A nanobody against a Bacillaceae flagellar protein, swap by swap

Our target is a flagellar protein from Bacillaceae, with this sequence: MSEAQKLLTNLLLLTEEIIQQANAIHPSMKENAPKQLERVQSLLDQRECVIKELDALLKLRRNEDGGQQALRWNEDEQQQIKRLQTLERTLQVKMGSLHQSFSKQMHRIHETKSMSKKYIAAYQTIATDGSFIDKRK

Our starting binder is a nanobody, numbered sequentially along its chain: QVQLQESGGGLVQPGGSLRLSCAASGTSFSDFPMGWYRQAPGKERELVASIFPNGFKNYAESVEGRFTISRDNVKNTLYLQMNSLKPEDTAMYYCRDYYRDSWGQGTQVTVSS

Folding the sequences together gives this model.
């Protein structure tokens, strides 16, 4: 198991858990305990930490290989990334819905959602610019 | 190959407690996140609790404060302590290894008066 596979596994689980927690949030602000939104934020913070660790890992791999073969994903890693892209689309829909429902509390959640989307896109770009691009044409 | 075996389910009255165990055989247990899921009749499996290598734990809102996930890395065993059980906790409970996307066969928990 590569270090990248370990981090991707953590990201997949965290993303699945955020989606489940977001699904449990009632659209009426008064029907939710503040603890529910705090839990979603805690999961988003953990996810951000894992994304930063993965980014650091991929940066080190690029430097070691001269930037051309550092990001050759194995088949398991490619499957994990594909699944993560699907979960990210679902997450963006859920966070958007929450934003519309809770103007004050959603400010905090919206900021974290935007950062998460940016980080996922950056990892996709790094993968396509490294060894993964060699297979894309 | 990792095999997962759940145990500790049973019939219990509302307000009661159960402790589920999931024994894993195979490689290192502590390097990967593990979780408990449940599936009630006619419903999809849902996450109940998860535990990460760094010790971070997460719980479904419906069980937070009542359930505690833990693991023993020496025995390669995952636990779910379930307190203050309610009829809506009735389900088949599954242990999941996220590294191999492996599931146990499940243990039934039934909460009824």
């Amino acid at each position: 198991m590569s270090e990248a596979q370990k981090l991707l596994t953590n990201l997949l689980l965290l993303t699945e858990e955020i989606i489940q927690q977001a699904n449990a949030i009632h659209p009426s602000m008064k029907e939710n305990a503040p603890k529910q939104l705090e839990r979603v934020q805690s999961l988003l913070d953990q996810r951000e930490c894992v994304i930063k660790e993965l980014d650091a890992l991929l940066k080190l791999r690029r430097n070691e290989d001269g930037g051309q073969q550092a990001l050759r994903w194995n088949e398991d890693e490619q499957q994990q990334i594909k699944r993560l892209q699907t979960l990210e689309r679902t997450l963006q829909v859920k966070m958007g819905s929450l934003h519309q429902s809770f103007s004050k509390q959603m400010h905090r959640i919206h900021e974290t959602k935007s950062m998460s989307k940016k980080y996922i896109a950056a990892y996709q770009t790094i993968a396509t610019d490294g060894s993964f691009i060699d297979k894309r044409k | 190959q990792v095999q997962l075996q759940e145990s500790g389910g049973g019939l219990v009255q509302p307000g009661g407690s159960l402790r589920l165990s999931c024994a894993a055989s195979g490689t290192s247990f502590s390097d990967f996140p593990m979780g408990w899921y449940r599936q009630a009749p006619g419903k999809e499996r849902e996450l109940v609790a998860s535990i990460f290598p760094n010790g971070f734990k997460n719980y479904a809102e419906s069980v937070e404060g009542r359930f505690t996930i833990s693991r023993d890395n020496v025995k390669n065993t995952l636990y779910l302590q379930m307190n203050s059980l309610k009829p809506e906790d009735t389900a088949m409970y599954y242990c999941r290894d996220y590294y191999r996307d492996s599931w146990g066969q499940g243990t039934q928990v039934t909460v009824s008066s």

Every structure and every verdict on binding here comes from computation rather than measurement.

We begin with Y98L, in the binder's CDR3, where Tyr98 rests against the target's Leu13. This variant is predicted to leave the binder better able to bind, so it becomes the running best. Leu98 keeps the Leu13 contact. Elsewhere, the binder's Pro33, Tyr37 and Ser50 pick up the target's Asn10, Glu16 and Leu13, respectively, while Phe52 loses the target's Glu17 and Phe56 loses its Leu43. Perhaps the smaller, greasy side chain lets the binder settle more comfortably against the helix.

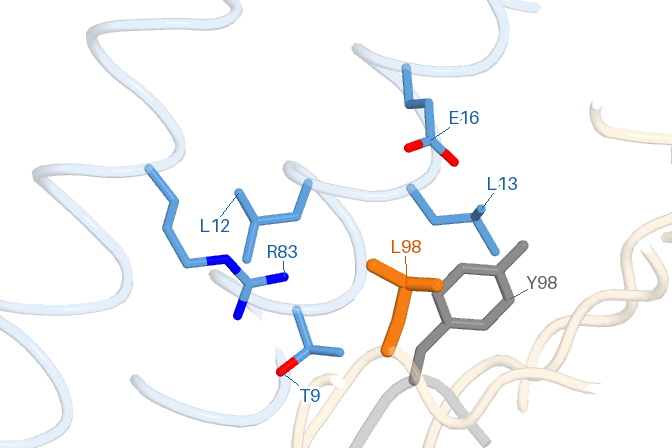
Y98L, with the old side chain gray, the new one orange, and the target's Thr9, Leu12, Leu13, Glu16 and Arg83 blue. These views use one predicted model apiece and draw its polar contacts as dashes; the text goes by what most predictions agree on, which may be fewer bonds.

Next is P33A+F56Y. Pro33, in CDR1, lies against the target's Thr9, Asn10 and Leu13, and Phe56, in CDR2, against its Gln46. Introduced into this binder, the pair is a neutral change for predicted binding, and we leave it behind. Ala33 gives up Thr9 but adds a backbone hydrogen bond to Asn10, while Tyr56 stays on Gln46. Replacing proline frees a backbone NH, which may offset costs elsewhere.

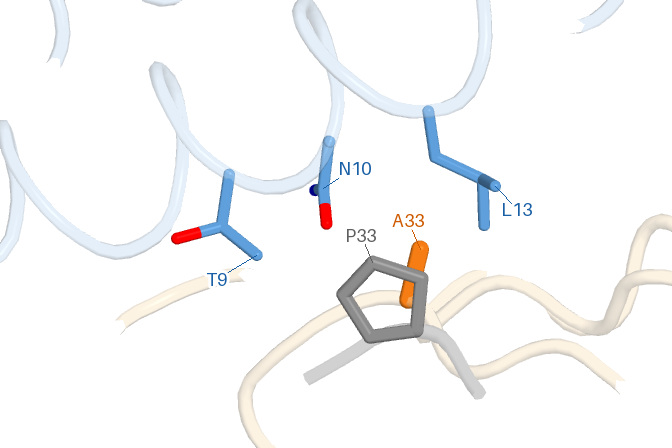
P33A beside the target's Thr9, Asn10 and Leu13.

In S28T+N54G+F56Y, only Phe56 starts with a steady partner, the target's Gln46. It seems from the prediction that this variant binds far less strongly than the running best. No reliable binding arrangement emerges, so we have no new contacts to read and cannot apportion the loss among the swaps.

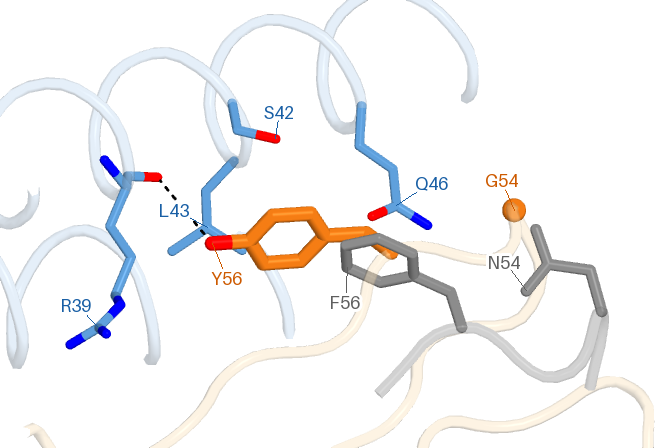
F56Y and N54G with the target's Arg39, Ser42, Leu43 and Gln46.

Now take F52A+L98D+D101L. The binder's Phe52 covers the target's Asn10, Leu13 and Leu14, Leu98 also meets Leu13, and Asp101 forms a salt bridge with the target's Arg83. When this variant is assessed, its computed binding is far weaker than that of the running best. Its position on the target is uncertain. Removing a ring, putting a charge beside a leucine and breaking an ion pair could each contribute.

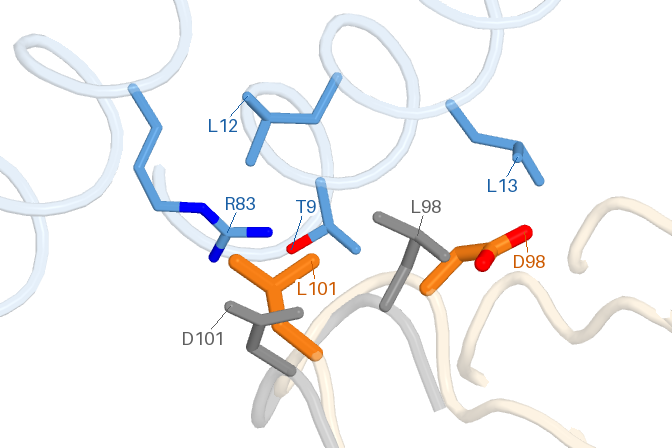
D101L and L98D, laid onto the earlier design's pose, near the target's Leu13 and Arg83.

The binder is next changed by Y59E+L98W. Its Tyr59 makes a backbone hydrogen bond to the target's Gln21, and Leu98 sits against the target's Leu13. What follows for predicted binding is impairment. Glu59 only grazes the target's Glu17, Gln21 and Arg39, while Trp98 spreads over its Leu12, Leu13 and Glu16 and makes a backbone hydrogen bond to its Arg83. The lost Gln21 bond, the added charge or the ring's bulk may outweigh that wider contact.

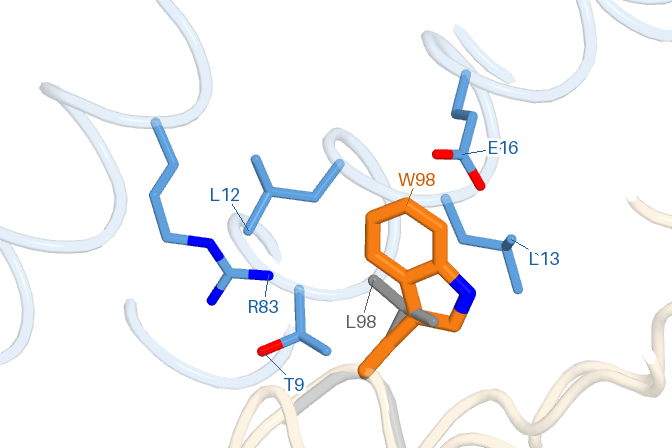
L98W among the target's Leu12, Leu13, Glu16 and Arg83.

Here we examine F56Y alone, adding a hydroxyl to the ring that leans on the target's Gln46. Modelled binding is greatly diminished, and the binder finds no dependable placement. The same swap was neutral alongside P33A, so its effect appears to depend on its company, though the contacts don't tell us why.

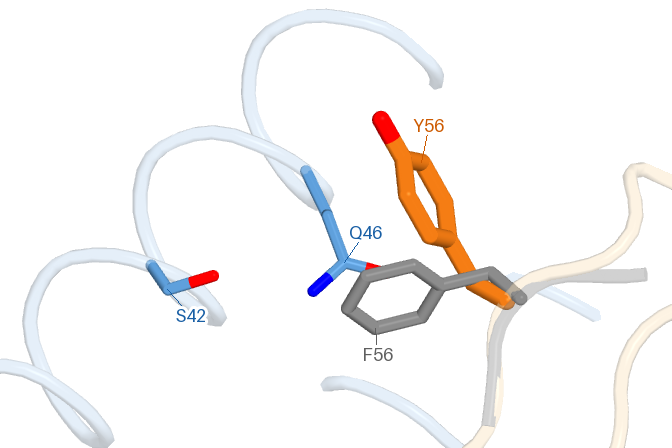
F56Y, laid onto the earlier design's pose, with the target's Ser42 and Gln46.

D31E lengthens an acidic CDR1 side chain that lies against the target's Lys6. This variant is expected to leave the binder about as able to bind as before, and it is not kept. Glu31 forms a salt bridge with Lys6. An ion pair has to compete with water, and a longer side chain has more freedom to lose, which may be why we see no gain.

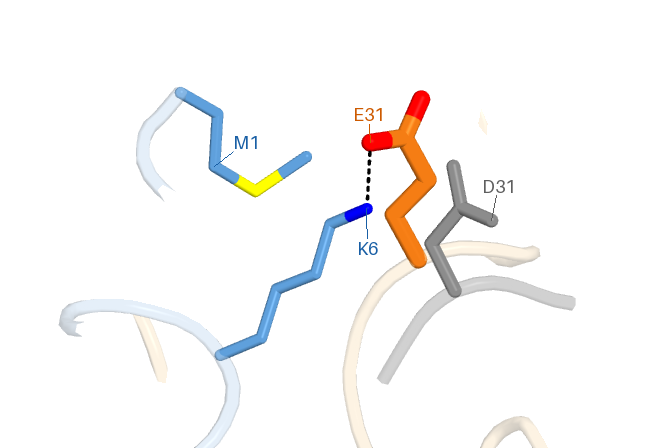
D31E next to the target's Met1 and Lys6.

We turn to N54G+F56Y+Y99G. The binder's Asn54 has no steady partner, Phe56 meets the target's Gln46, and Tyr99 touches the target's Met1 and Gln5, hydrogen bonding to the latter. Together these swaps are an improvement for predicted binding, and all join Leu98 in the running best.

The binder shifts on the target. Tyr56 now hydrogen bonds to the target's Glu17 and Gln21 and nestles against Glu17, Arg39 and Leu43, while both glycines make only faint contact. The binder's Asp31 gains a backbone hydrogen bond to the target's Asn10, and Phe52 regains Glu17. In exchange, Pro33 leaves the target's Thr9 and Asn10, and Tyr37 loses a hydrogen bond to its Glu16. Since F56Y fared badly alone, and also with S28T+N54G, removing the Tyr99 ring may be what lets Tyr56 reach its new partners, but no variant isolates that.

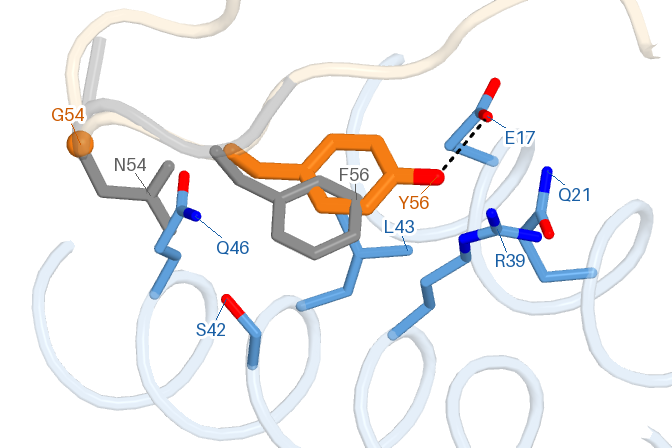
F56Y and N54G, with the old binder laid onto the new pose, near the target's Glu17, Gln21, Arg39, Leu43 and Gln46.

F29V+R100T changes a CDR1 residue and a CDR3 residue, neither in steady contact with the target. It seems from the modelling that this variant binds more strongly than the running best, so both swaps are carried forward. Val29 and Thr100 have no steady partners either. An effect on loop shape is possible, but the contacts don't explain the gain.

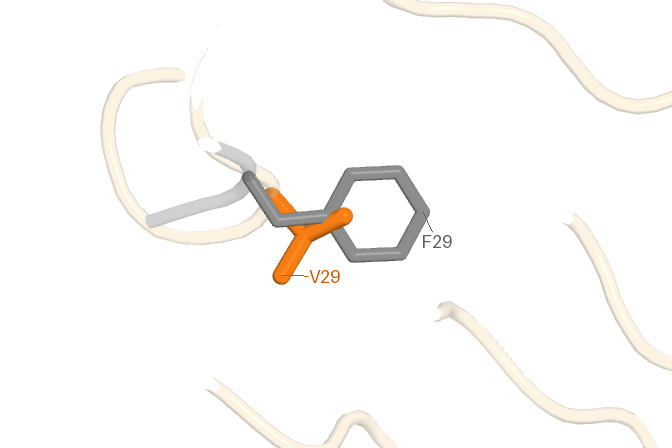
F29V, with no target residue near enough to be drawn.

Consider F32L+Y56V+N58D. The binder's Phe32 spans the target's Met1, Lys6, Thr9 and Asn10, Tyr56 hydrogen bonds to the target's Glu17 and Gln21, and Asn58 brushes that same patch. This variant's computed binding is weaker than that of the running best. The binder sits quite differently, with Val56 against the target's His99, Asp58 hydrogen bonded to it, and Leu32 skimming the target's Met29 and Leu37. Losing both rings plausibly removes much of what favored the original site.

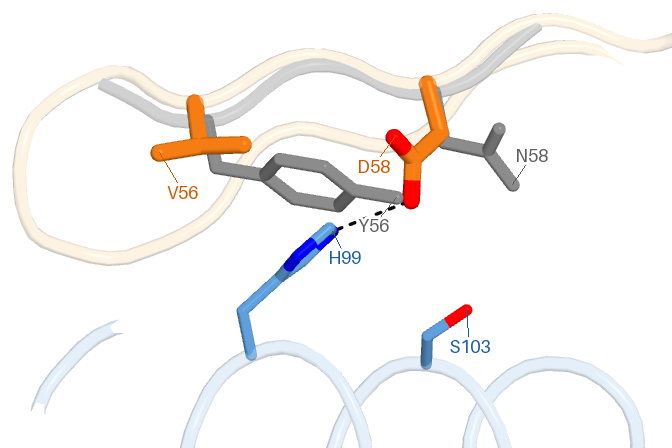
Y56V and N58D, with the old binder laid onto the new pose, beside the target's His99 and Ser103.

Now the binder is changed by S28T+P33A+D101N. Pro33 touches the target's Leu13, while Ser28 and, in this running best, Asp101 have no steady partners. What follows is essentially no net effect on predicted binding, and the running best stands. Ala33 lightly brushes the target's Asn10 and Leu13, and Thr28 and Asn101 remain unengaged. The proline's contact appears to be dispensable.

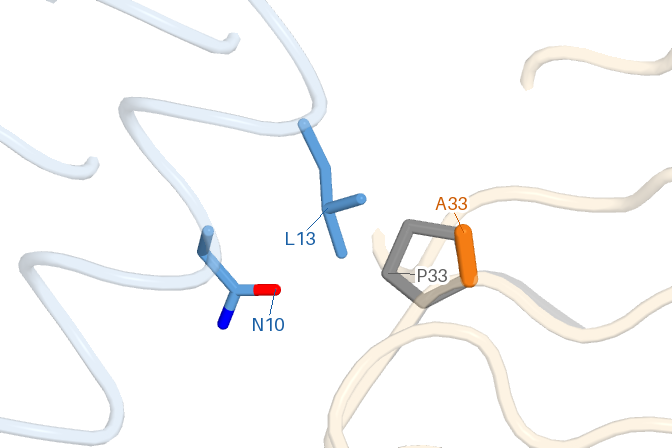
P33A with the target's Asn10 and Leu13.

Here we examine G55L+L98W. The binder's Gly55 is just within reach of the target's Gln46, and Leu98 rests on the target's Leu13. Modelled binding is diminished by the pair. Leu55 still hardly meets Gln46, and Trp98 contacts only Leu13, so the extra bulk buys no new partners. The cost could lie in a poorer fit at 98 or in losing glycine's backbone freedom at 55.

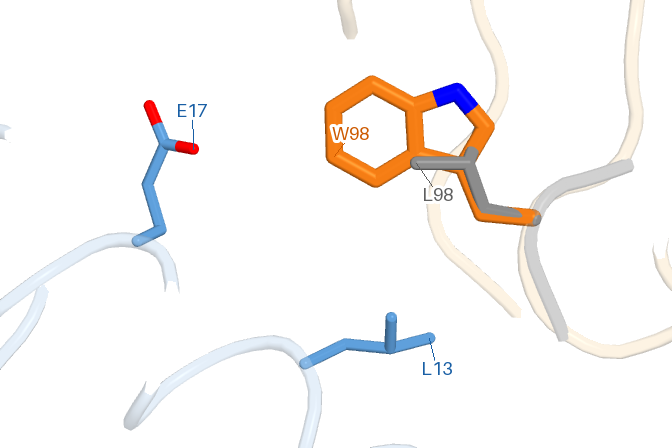
L98W beside the target's Leu13 and Glu17.

G55Y+N58Y puts rings at two CDR2 positions with only glancing contacts, Gly55 with the target's Gln46 and Asn58 with its Glu17, Gln21 and Arg39. This variant is predicted to leave the binder less able to bind. Tyr55 remains peripheral, Tyr58 settles against Gln21 and Arg39, and the binder's Glu64 gains a salt bridge with the target's Lys35. Notice, though, that Tyr56 loses its hydrogen bond to Gln21. The ring at 58 may be disturbing its neighbor, although replacing Gly55 is again a suspect.

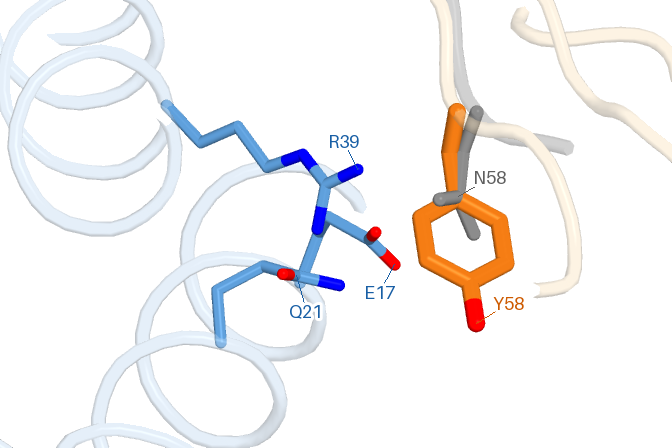
N58Y with the target's Glu17, Gln21 and Arg39.

Next comes D31Q+F32Q+F52K. The binder's Asp31 has a salt bridge to the target's Lys6 and a backbone hydrogen bond to its Asn10. Phe32 lies across that same stretch, and Phe52 covers the target's Leu13, Leu14 and Glu17. These swaps are a large setback for predicted binding, and no trustworthy complex emerges. Flexible polar side chains probably make poor substitutes for the broad faces of the rings, and glutamine lacks the charge to pair with Lys6.

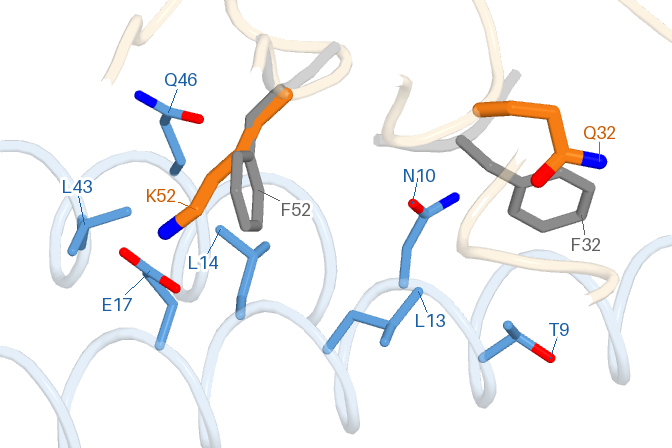
F52K and F32Q, laid onto the earlier design's pose, near the target's Thr9, Asn10, Leu13, Leu14 and Glu17.

D31V+F52N leaves Phe32 alone, changing the binder's acid at the target's Lys6 and its ring over the target's Leu13, Leu14 and Glu17. In the prediction, this variant seems to bind far less strongly than the running best, and its placement is unresolved. Alanine, lysine and asparagine at 52 have now all accompanied large losses. That suggests the leucines need a large nonpolar partner, although Phe52 was never changed alone.

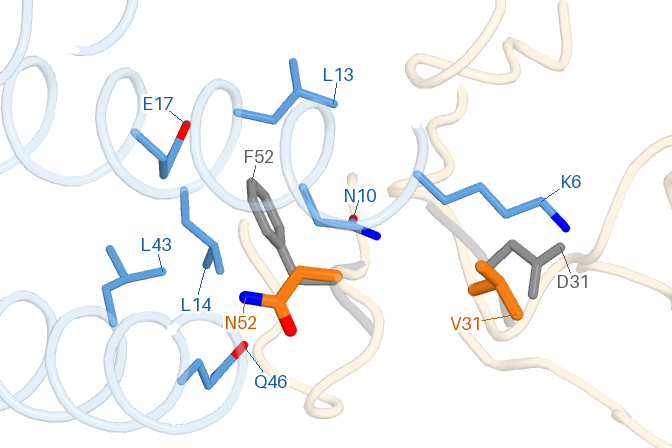
F52N and D31V, laid onto the earlier design's pose, near the target's Lys6, Asn10, Leu13, Leu14 and Glu17.

With D31A+P33R+L98Y, we change Asp31, which engages the target's Lys6 and Asn10, and two binder residues that touch the target's Leu13. Once assessed, this variant's computed binding is weaker than that of the running best. Ala31 keeps the backbone hydrogen bond to Asn10 but loses the salt bridge. Arg33 forms a new one with the target's Glu17, and Tyr98 stays on Leu13. The new ion pair may not repay the lost one, and returning to tyrosine undoes a swap that helped earlier.

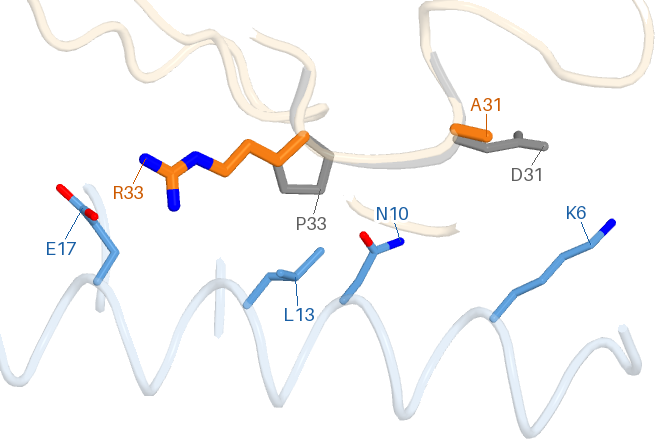
P33R and D31A with the target's Lys6, Asn10, Leu13 and Glu17.

The binder is then changed by F32L+G54H+Y56L. Phe32 covers the target's Met1, Lys6, Thr9 and Asn10, Gly54 skims its Gln46, and Tyr56 engages its Glu17, Gln21, Arg39 and Leu43. What follows for predicted binding is severe impairment, with no arrangement firm enough to interpret. Leucine offers neither a flat ring nor a hydroxyl, and histidine might strain the loop at 54, but we cannot separate these effects.

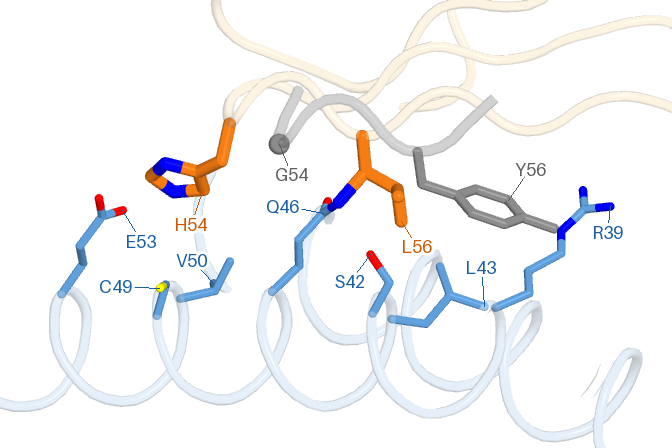
Y56L and G54H near the target's Arg39, Ser42, Leu43 and Gln46.

Here we examine Y56L by itself, replacing the tyrosine that hydrogen bonds to the target's Glu17 and Gln21 and lies against its Arg39 and Leu43. Modelled binding is sharply diminished. Leu56 retains only the Leu43 contact. Because this swap stands alone, we can attribute the loss to it, and the likely lesson is that a greasy side chain cannot satisfy this partly polar patch.

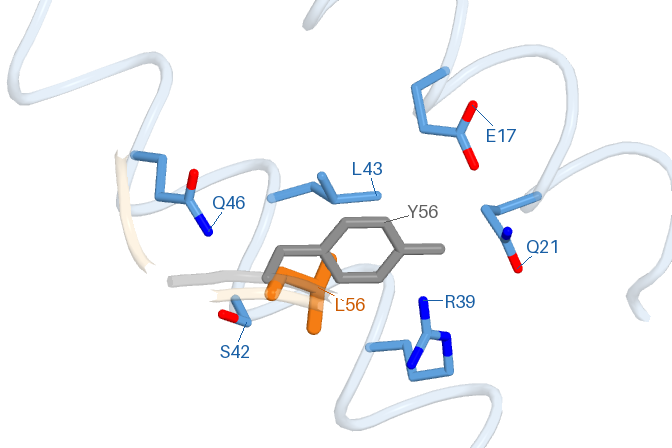
Y56L among the target's Glu17, Gln21, Arg39 and Leu43.

The best design overall is therefore F29V+N54G+F56Y+Y98L+Y99G+R100T. It is predicted to bind far better than the starting nanobody, and its interface is modelled with confidence.

Here is its sequence: QVQLQESGGGLVQPGGSLRLSCAASGTSVSDFPMGWYRQAPGKERELVASIFPGGYKNYAESVEGRFTISRDNVKNTLYLQMNSLKPEDTAMYYCRDLGTDSWGQGTQVTVSS

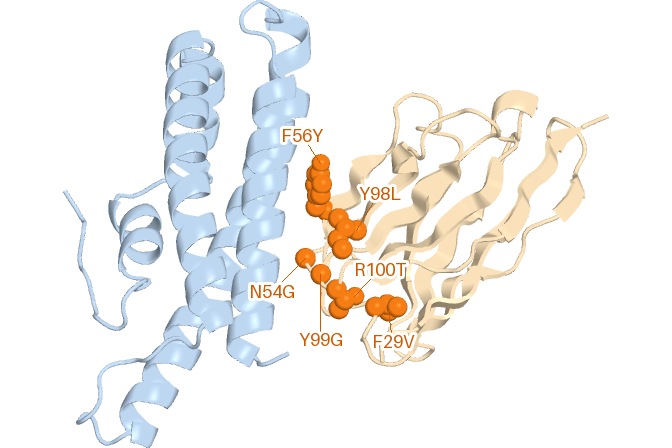
The whole final complex, with the target pale blue, the binder pale orange, and side chains that differ from the start as orange spheres.

So what does this target want from a binder? The predictions favor nonpolar cover for the target's helical Leu13 and Leu14, with the binder's Phe52 over both, and Leu98 and Pro33 against Leu13. At 98, leucine is preferred to tyrosine, and variants carrying tryptophan or aspartate fall behind. At 33, alanine appears to be tolerated.

Toward the target's N terminus, they favor an aromatic ring at binder position 32 and an acid at 31 facing the target's Lys6, though the case for needing either rests on combined swaps. On the other side of the leucines, they favor tyrosine at binder position 56, hydrogen bonding to the target's Glu17 and Gln21 while lying against its Arg39 and Leu43. That preference is conditional, appearing in the shifted arrangement that comes with glycines at binder positions 54 and 99. The binder's Val29 and Thr100 are favored as a pair, for reasons the contacts don't reveal.

The predictions argue against trading the binder's rings at 32, 52 and 56 for aliphatic or small polar side chains, against lysine at 52, and against adding bulk around 55 and 58. They also caution us against chasing a new salt bridge or a broader contact at the expense of interactions the binder already has.